The target is phosphoribosyl-ATP pyrophosphatase from Gammaproteobacteria.

Target sequence: MSNVLKQLETILQQRKQEDSTSSYVASLYDKGLDTILKKIGEEATETVIAAKSGDKEQIIYETADLWFHSLVLLAQQDLSAEDVLNELERRFGLSGLDEKASRTK

Starting nanobody, numbered sequentially: DVQLVESGGGVVQPGGSLRLSCVASGYTRGVGIYGWYRQAPGKEREKVAHIDDDDSTTYADSAKGRFTISRDESKNTVYLQMNSLRPEDTAAYYCRAIDKVLGPEYWGQGTLVTVSS

Folding the sequences together gives this model.
Amino acid sequence: MSNVLKQLETILQQRKQEDSTSSYVASLYDKGLDTILKKIGEEATETVIAAKSGDKEQIIYETADLWFHSLVLLAQQDLSAEDVLNELERRFGLSGLDEKASRTK
Amino acid sequence: DVQLVESGGGVVQPGGSLRLSCVASGYTRGVGIYGWYRQAPGKEREKVAHIDDDDSTTYADSAKGRFTISRDESKNTVYLQMNSLRPEDTAAYYCRAIDKVLGPEYWGQGTLVTVSS
């Protein structure tokens, strides 16, 4: 995982302590969960639009916006990108040959 | 990139009104917050008002009740309506755009407001 993702998570946690007028993310935390969820839906829609248009630069840009707002959701819920990566790794492990482990914490 | 161009500044008497405009161009979808700032000669630049993409607004204490920030999404334009102007409102007024995803901030060239008796 790139250092960028870890840096983003650190910033997102710091922004929980900031005044809601000092940054976009601080304003999202102040507005609450429903606003963050709305942004995720909007950015997902914009990603679809960018892909249909075939504009590769815009696809990257809107995907980054979608990822960012997903990280905001995780941080708001006291979760992290590591939690998501662990779940994905678990799914790769389920394709493992001799390990027939049930889901663990 | 986002480019911001302010207009609407001028000379006005105390108690008068002005409306500033900030036209945004370029990739404006990345902007999460627009703001108006001002800088009087010899002073540090200070926040006047912010508006976000849900039209929620905040104001500096010096602007509350007298100034209104608004936007017209269809024109990519942000406004600052300034009423009951005072000599201490004399400053260069700047439009600022704050990116959603920690991108660079953007500033306009400024527009001068002079309030004189």
């Amino acid at each position: 995982m790139s250092n960028v993702l870890k840096q983003l998570e650190t910033i997102l946690q710091q922004r929980k302590q900031e005044d809601s007028t000092s940054s976009y993310v601080a304003s999202l935390y102040d507005k609450g969960l429903d606003t963050i969820l709305k942004k995720i839906g909007e950015e997902a829609t914009e990603t679809v639009i960018a892909a249909k248009s075939g504009d590769k630069e815009q696809i990257i840009y809107e995907t980054a916006d979608l990822w960012f707002h997903s990280l905001v959701l995780l941080a708001q819920q006291d979760l992290s990108a590591e939690d998501v990566l662990n779940e994905l790794e678990r799914r790769f492990g389920l394709s493992g040959l001799d390990e027939k482990a049930s889901r663990t914490k | 990139d986002v480019q911001l161009v302010e207009s609407g500044g001028g000379v006005v008497q105390p108690g008068g009104s002005l409306r500033l405009s900030c036209v945004a161009s370029g990739y404006t979808r990345g902007v999460g917050i627009y703001g108006w700032y001002r800088q009087a000669p010899g002073k540090e630049r200070e926040k006047v008002a912010h508006i976000d993409d849900d039209d929620s607004t905040t104001y500096a204490d010096s602007a509350k009740g007298r100034f209104t920030i608004s936007r017209d999404e269809s024109k990519n334009t942000v406004y600052l309506q300034m009423n009951s102007l005072r000599p201490e409102d004399t400053a260069a007024y700047y439009c600022r755009a704050i990116d959603k995803v920690l991108g660079p901030e953007y500033w306009g060239q400024g527009t001068l407001v002079t309030v004189s008796s």

All structures and binding effects described here are computed predictions, not experimental measurements.

## Candidate 1: position 103

The first edit changes the binder's glycine 103 to asparagine, in CDR3, where the glycine makes no steady target contact. Predicted binding is improved, and this candidate becomes the template for further edits. Asn103 lies against the target's Arg15 and Ser23 and hydrogen bonds to Glu18, so a small polar side chain probably fills an unused site. Contacts also shift elsewhere, and the binder's Asp54 loses its salt bridge to target Lys31.

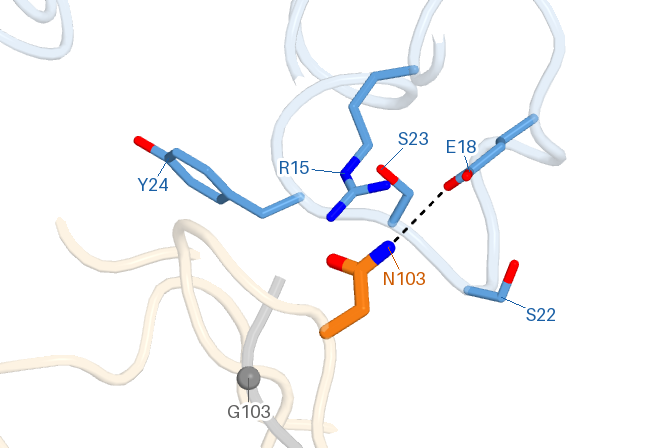
Glycine 103 to asparagine near target Arg15, Glu18 and Ser23, with the old binder laid onto the new pose (old side chain gray, new orange, target blue). The close-ups each come from a single predicted structure, whose polar contacts are dashed; some don't hold up in repeat predictions, and the text doesn't count them.

## Candidate 2: positions 102 and 104

Two CDR3 edits come together, leucine 102 to methionine and proline 104 to isoleucine. The leucine only grazes target Ile11 and Arg15, and the proline has no lasting contact. The pair is computed to be favorable and is kept. Met102 packs against Ile11, Ile104 remains unengaged, and the binder's Asp54 and Ser56 now bond to target Lys31. Better nonpolar packing may contribute, but neither edit is isolated.

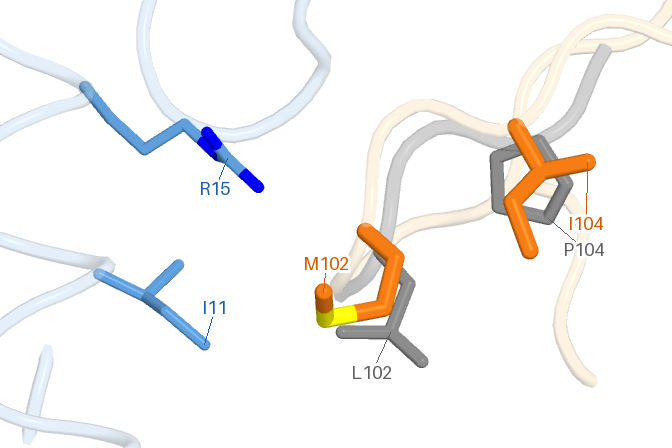
Leucine 102 to methionine and proline 104 to isoleucine, with target Ile11 and Arg15.

## Candidate 3: position 101

Next comes valine 101 to methionine. This CDR3 valine touches target Phe68, and its backbone hydrogen bonds to Arg15. The candidate comes out ahead in the prediction and becomes the template. Met101 keeps both contacts and adds target Leu8, suggesting that a longer, flexible chain reaches more of this hydrophobic patch.

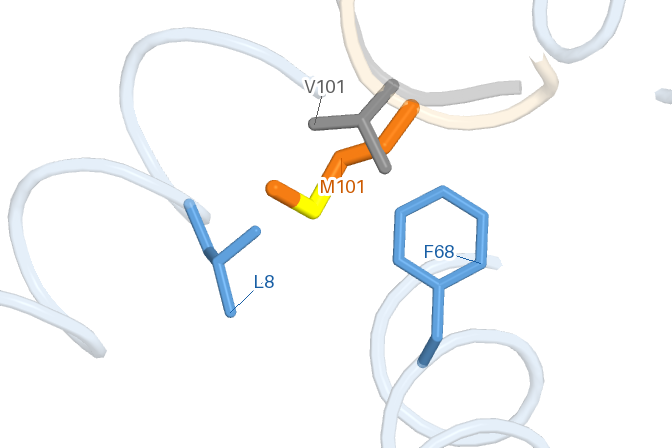
Valine 101 to methionine beside target Leu8 and Phe68.

## Candidate 4: positions 54 and 100

The edits are aspartate 54 to glutamate in CDR2 and lysine 100 to glutamate in CDR3. Asp54 pairs with target Lys31, while Lys100 rests on Tyr24, near Lys39, and forms a salt bridge with Asp65. Predicted binding is reduced, so the template stands. Glu54 trades Lys31 for target Lys38 and Lys39 but approaches Glu42, and Glu100 keeps Tyr24 while facing Asp65. Repulsion between acids at either site could explain the loss.

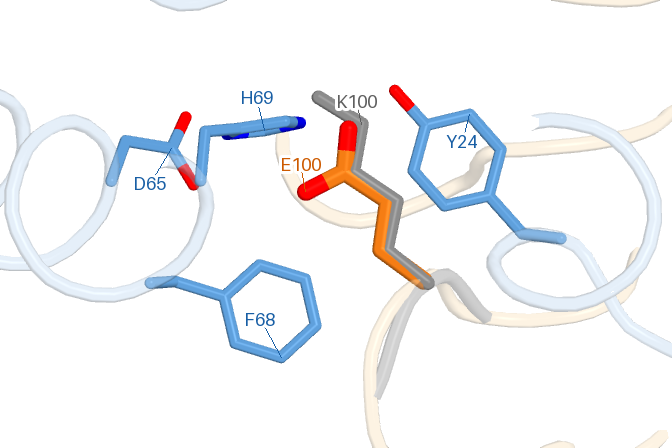
Lysine 100 to glutamate among target Tyr24, Asp65, Phe68 and His69.

## Candidate 5: position 103

The edit is asparagine 103 to tyrosine, replacing the side chain that meets target Arg15, Glu18 and Ser23. It is computed to be strongly unfavorable and is dropped. The complex cannot be placed reliably, so new contacts are unknown. The ring may be too bulky for a site that accepts glycine and asparagine.

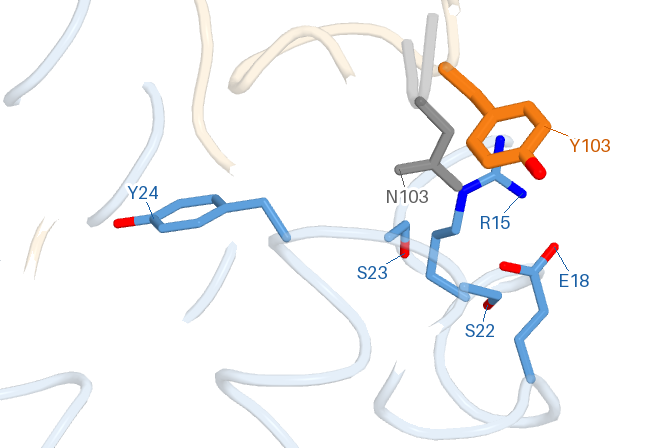
Asparagine 103 to tyrosine near target Arg15, Glu18 and Ser23.

## Candidate 6: positions 101 and 102

This candidate combines methionine 101 to tryptophan with methionine 102 to valine. The first methionine contacts target Leu8, Phe68 and Arg15, and the second Ile11. It comes out far behind in the prediction and is discarded. Trp101 retains the backbone bond to Arg15 but moves to target Ala64 and Asp65, while Val102 merely brushes Arg15. Losing the hydrophobic patch is the likely cause, though the blame cannot be divided.

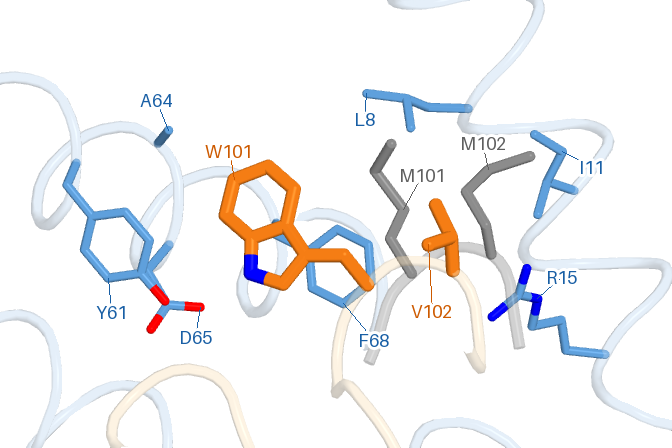
Methionine 101 to tryptophan and methionine 102 to valine, with target Leu8, Ile11, Ala64, Asp65 and Phe68.

## Candidate 7: position 99

In CDR3, the edit is aspartate 99 to glutamate, at a residue that scarcely reaches target Tyr24. Predicted binding is improved, and the glutamate is carried forward. Glu99 has no steady target partner, so the contacts do not explain the gain.

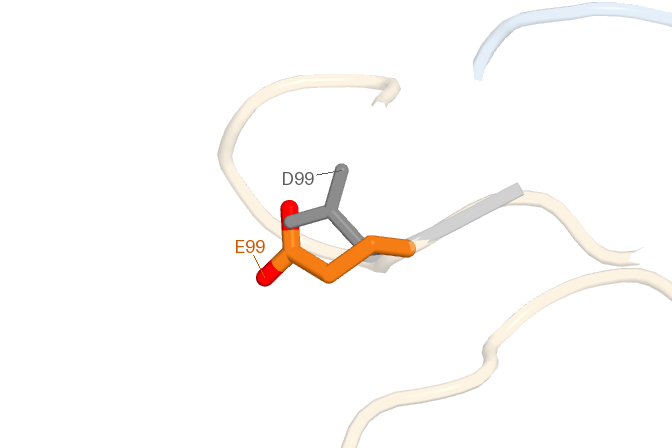
Aspartate 99 to glutamate, with no target residue close enough to draw.

## Candidate 8: position 50

The edit histidine 50 to tyrosine alters a CDR2 residue resting on target Thr21. Predicted binding is essentially unchanged, and the template keeps histidine. Tyr50 also rests on Thr21, and the binder's Arg96 gains a hydrogen bond to target Ser22. Either ring appears to serve.

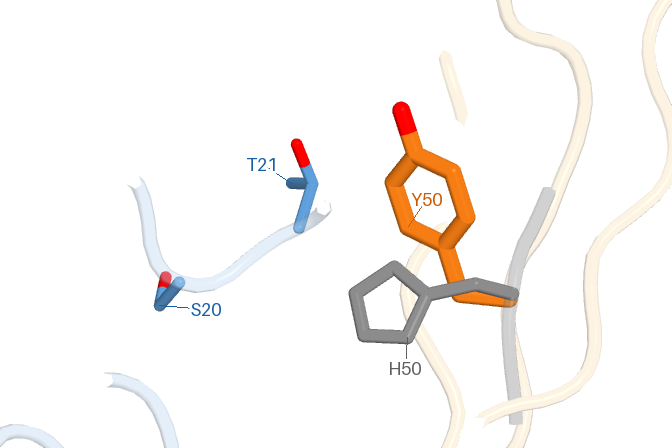
Histidine 50 to tyrosine beside target Ser20 and Thr21.

## Candidate 9: position 96

Here the edit is arginine 96 to serine, in CDR3, where the arginine hydrogen bonds to the backbone of target Thr21. The candidate comes out about level in the prediction and is not adopted. Ser96 makes no steady contact, while the binder's Ile98 settles against target Ser22. The arginine's bond may be dispensable, or the new packing may offset its loss.

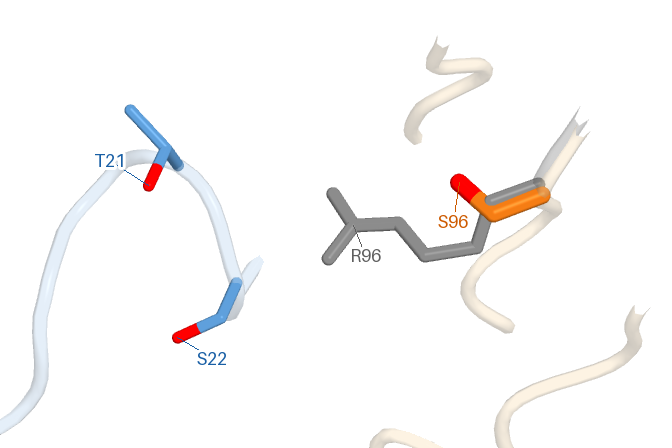
Arginine 96 to serine near target Thr21 and Ser22.

## Candidate 10: positions 101 and 103

The edits are methionine 101 to isoleucine and asparagine 103 to arginine. The methionine packs against target Leu8 and Phe68, and the asparagine meets Arg15, Glu18 and Ser23. Predicted binding is sharply reduced, and neither edit is kept. No trustworthy pose emerges. Isoleucine may lack reach, and arginine may crowd or repel target Arg15, but both explanations are conjecture.

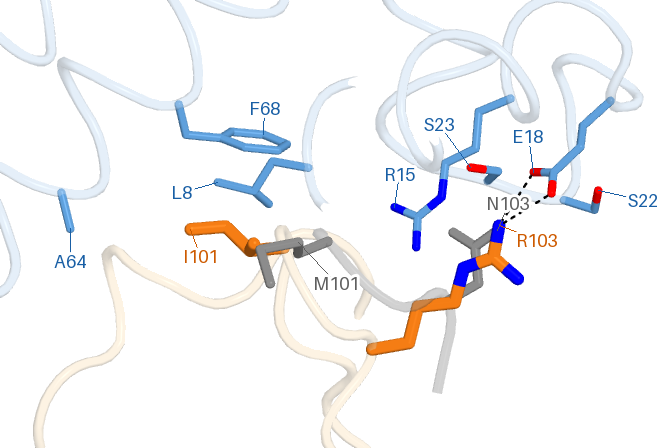
Methionine 101 to isoleucine and asparagine 103 to arginine, with target Leu8, Arg15, Glu18 and Phe68.

## Candidate 11: position 52

The edit aspartate 52 to phenylalanine replaces a CDR2 residue that forms a salt bridge with target Lys31. It is computed to be favorable and enters the template. Phe52 packs against target Ser27 and Lys31, and the binder's Ile33, Arg96 and Ile98 gain contacts with Thr21 or Ser22. The ring plausibly covers the lysine's hydrocarbon stem, while the binder's Asp54 still pairs with its charge.

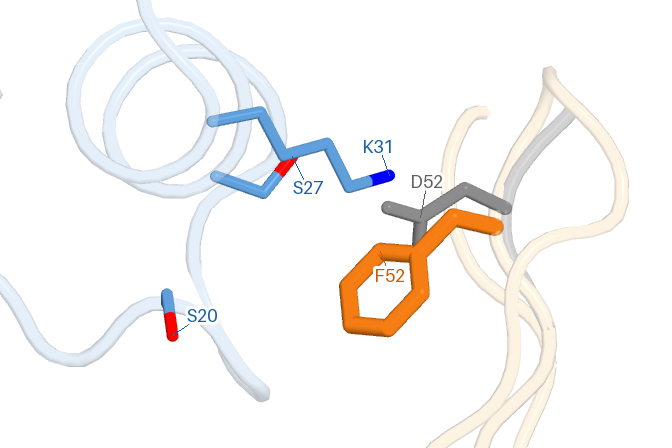
Aspartate 52 to phenylalanine near target Ser20, Ser27 and Lys31.

## Candidate 12: positions 52 and 101

This candidate pairs phenylalanine 52 to glutamine with methionine 101 to isoleucine. The ring lies on target Ser27 and Lys31, and the methionine on Leu8 and Phe68. The prediction puts it far behind, and the template stands. Gln52 hydrogen bonds to both of the ring's partners, Ile101 keeps Phe68 but misses Leu8, and the binder's framework Lys47 releases target Asp19 and Thr21. The new bonds apparently cannot offset the lost contacts, although either edit could be responsible.

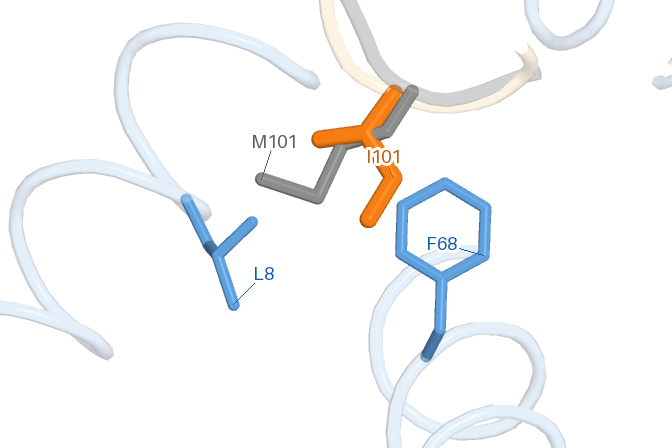
Methionine 101 to isoleucine beside target Leu8 and Phe68.

## Candidate 13: position 56

In CDR2, the edit is serine 56 to valine, at a residue that hydrogen bonds to target Lys31. The computed effect is about neutral, so serine stays. Val56 packs against the same lysine, apparently an even exchange.

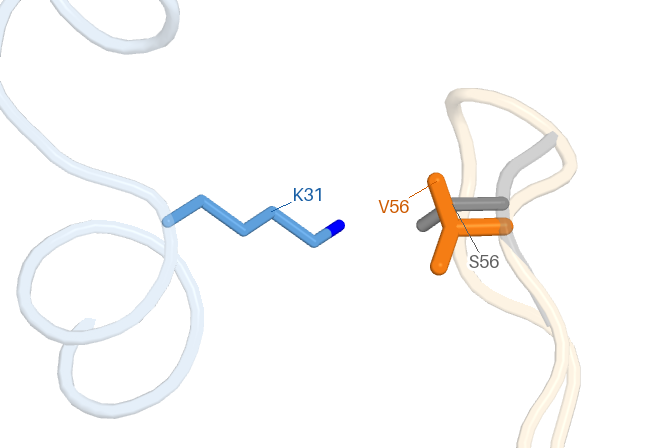
Serine 56 to valine beside target Lys31.

## Candidate 14: position 33

The edit isoleucine 33 to serine concerns a CDR1 side chain lying against target Thr21, Ser23 and Tyr24. Predicted binding is greatly reduced, and the edit is set aside. Ser33 has no steady contact, and the binder's Lys47 and Arg96 lose bonds to the target loop spanning Asp19 to Ser22. The isoleucine's nonpolar bulk probably seats this loop for its neighbors.

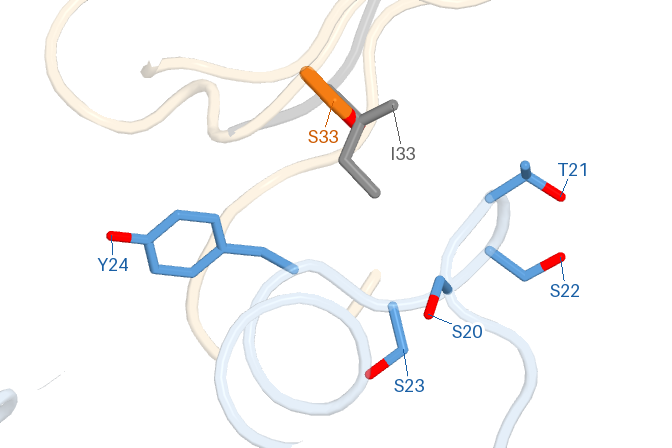
Isoleucine 33 to serine beside target Ser20 through Tyr24.

## Candidate 15: position 56

The edit serine 56 to asparagine again replaces a hydrogen bond partner of target Lys31. Predicted binding is about the same, and the template is retained. Asn56 lies against Lys31, and the binder's Asp53 gains a hydrogen bond to target Tyr24. Position 56 seems tolerant of modest side chains, polar or not.

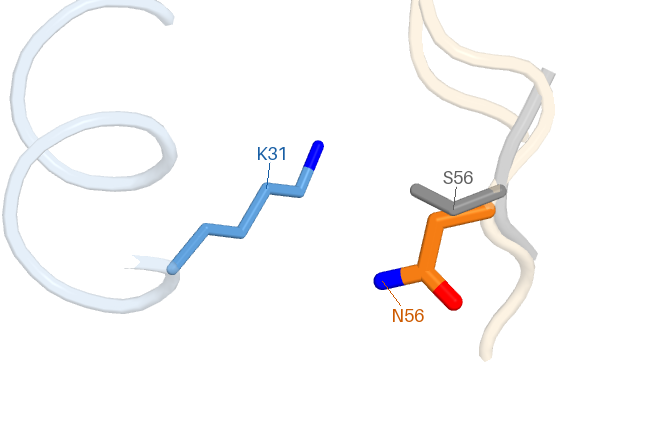
Serine 56 to asparagine beside target Lys31.

## Candidate 16: positions 29 and 52

The edits are arginine 29 to glutamate, in CDR1, and phenylalanine 52 to lysine. The arginine engages target Gln58 and Tyr61 and forms a salt bridge with Glu62, while the ring covers Ser27 and Lys31. The pair is computed to be strongly unfavorable and is dropped. Glu29 keeps only its packing on Tyr61, Lys52 keeps only Ser27, and the binder's Ile33 and Lys47 lose target Thr21. Each new charge matches that of a former partner, Glu62 or Lys31, so either could cause repulsion.

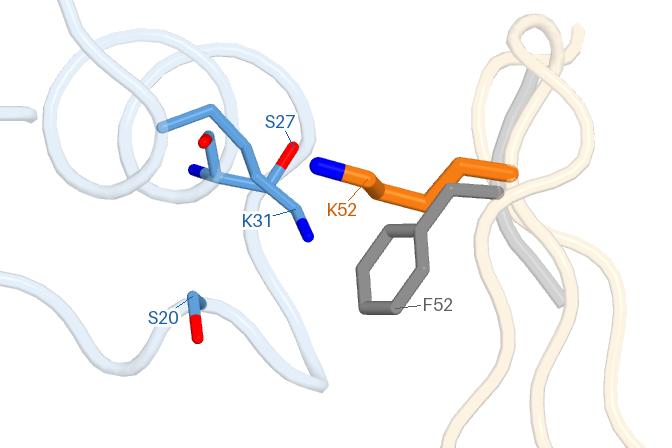
Phenylalanine 52 to lysine near target Ser20, Ser27 and Lys31.

## What the predictions favor

The best design is candidate 11, which carries Phe52, Glu99, Met101, Met102, Asn103 and Ile104. It comes out far ahead of the starting nanobody, with a confidently modelled interface.

Final sequence: DVQLVESGGGVVQPGGSLRLSCVASGYTRGVGIYGWYRQAPGKEREKVAHIFDDDSTTYADSAKGRFTISRDESKNTVYLQMNSLRPEDTAAYYCRAIEKMMNIEYWGQGTLVTVSS

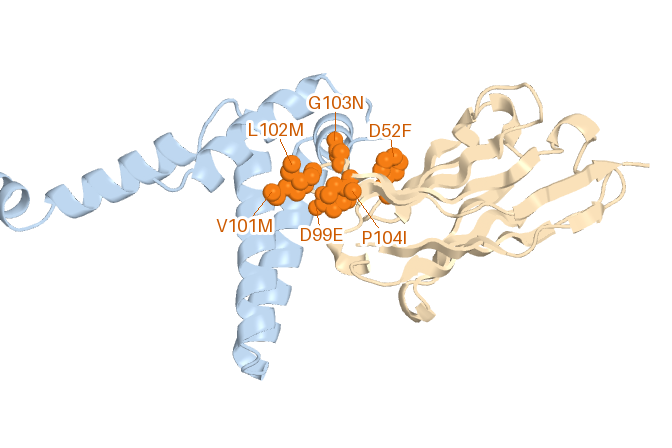
The whole final complex, with the target pale blue, the binder pale orange and side chains that differ from the start as orange spheres.

The predictions favor long, flexible nonpolar side chains at binder positions 101 and 102, against target Leu8, Ile11 and Phe68, and a compact polar residue at 103, beside Arg15 and Glu18. They also favor nonpolar bulk at 33, against Thr21, Ser23 and Tyr24, and an aromatic ring at 52, over Ser27 and Lys31. Around these contacts, the binder's Arg29 and Lys47 complement target Glu62 and Asp19, while its Asp53 and Asp54 complement Lys39 and Lys31. Positions 50, 56 and 96 tolerate the substitutions tried, and the preference for glutamate at 99 is unexplained.

The clearest edits to avoid are serine at 33 and tyrosine at 103. Evidence from paired edits alone also cautions against tryptophan or isoleucine at 101, valine at 102, arginine at 103, glutamine or lysine at 52, and glutamate at 29, 54 or 100.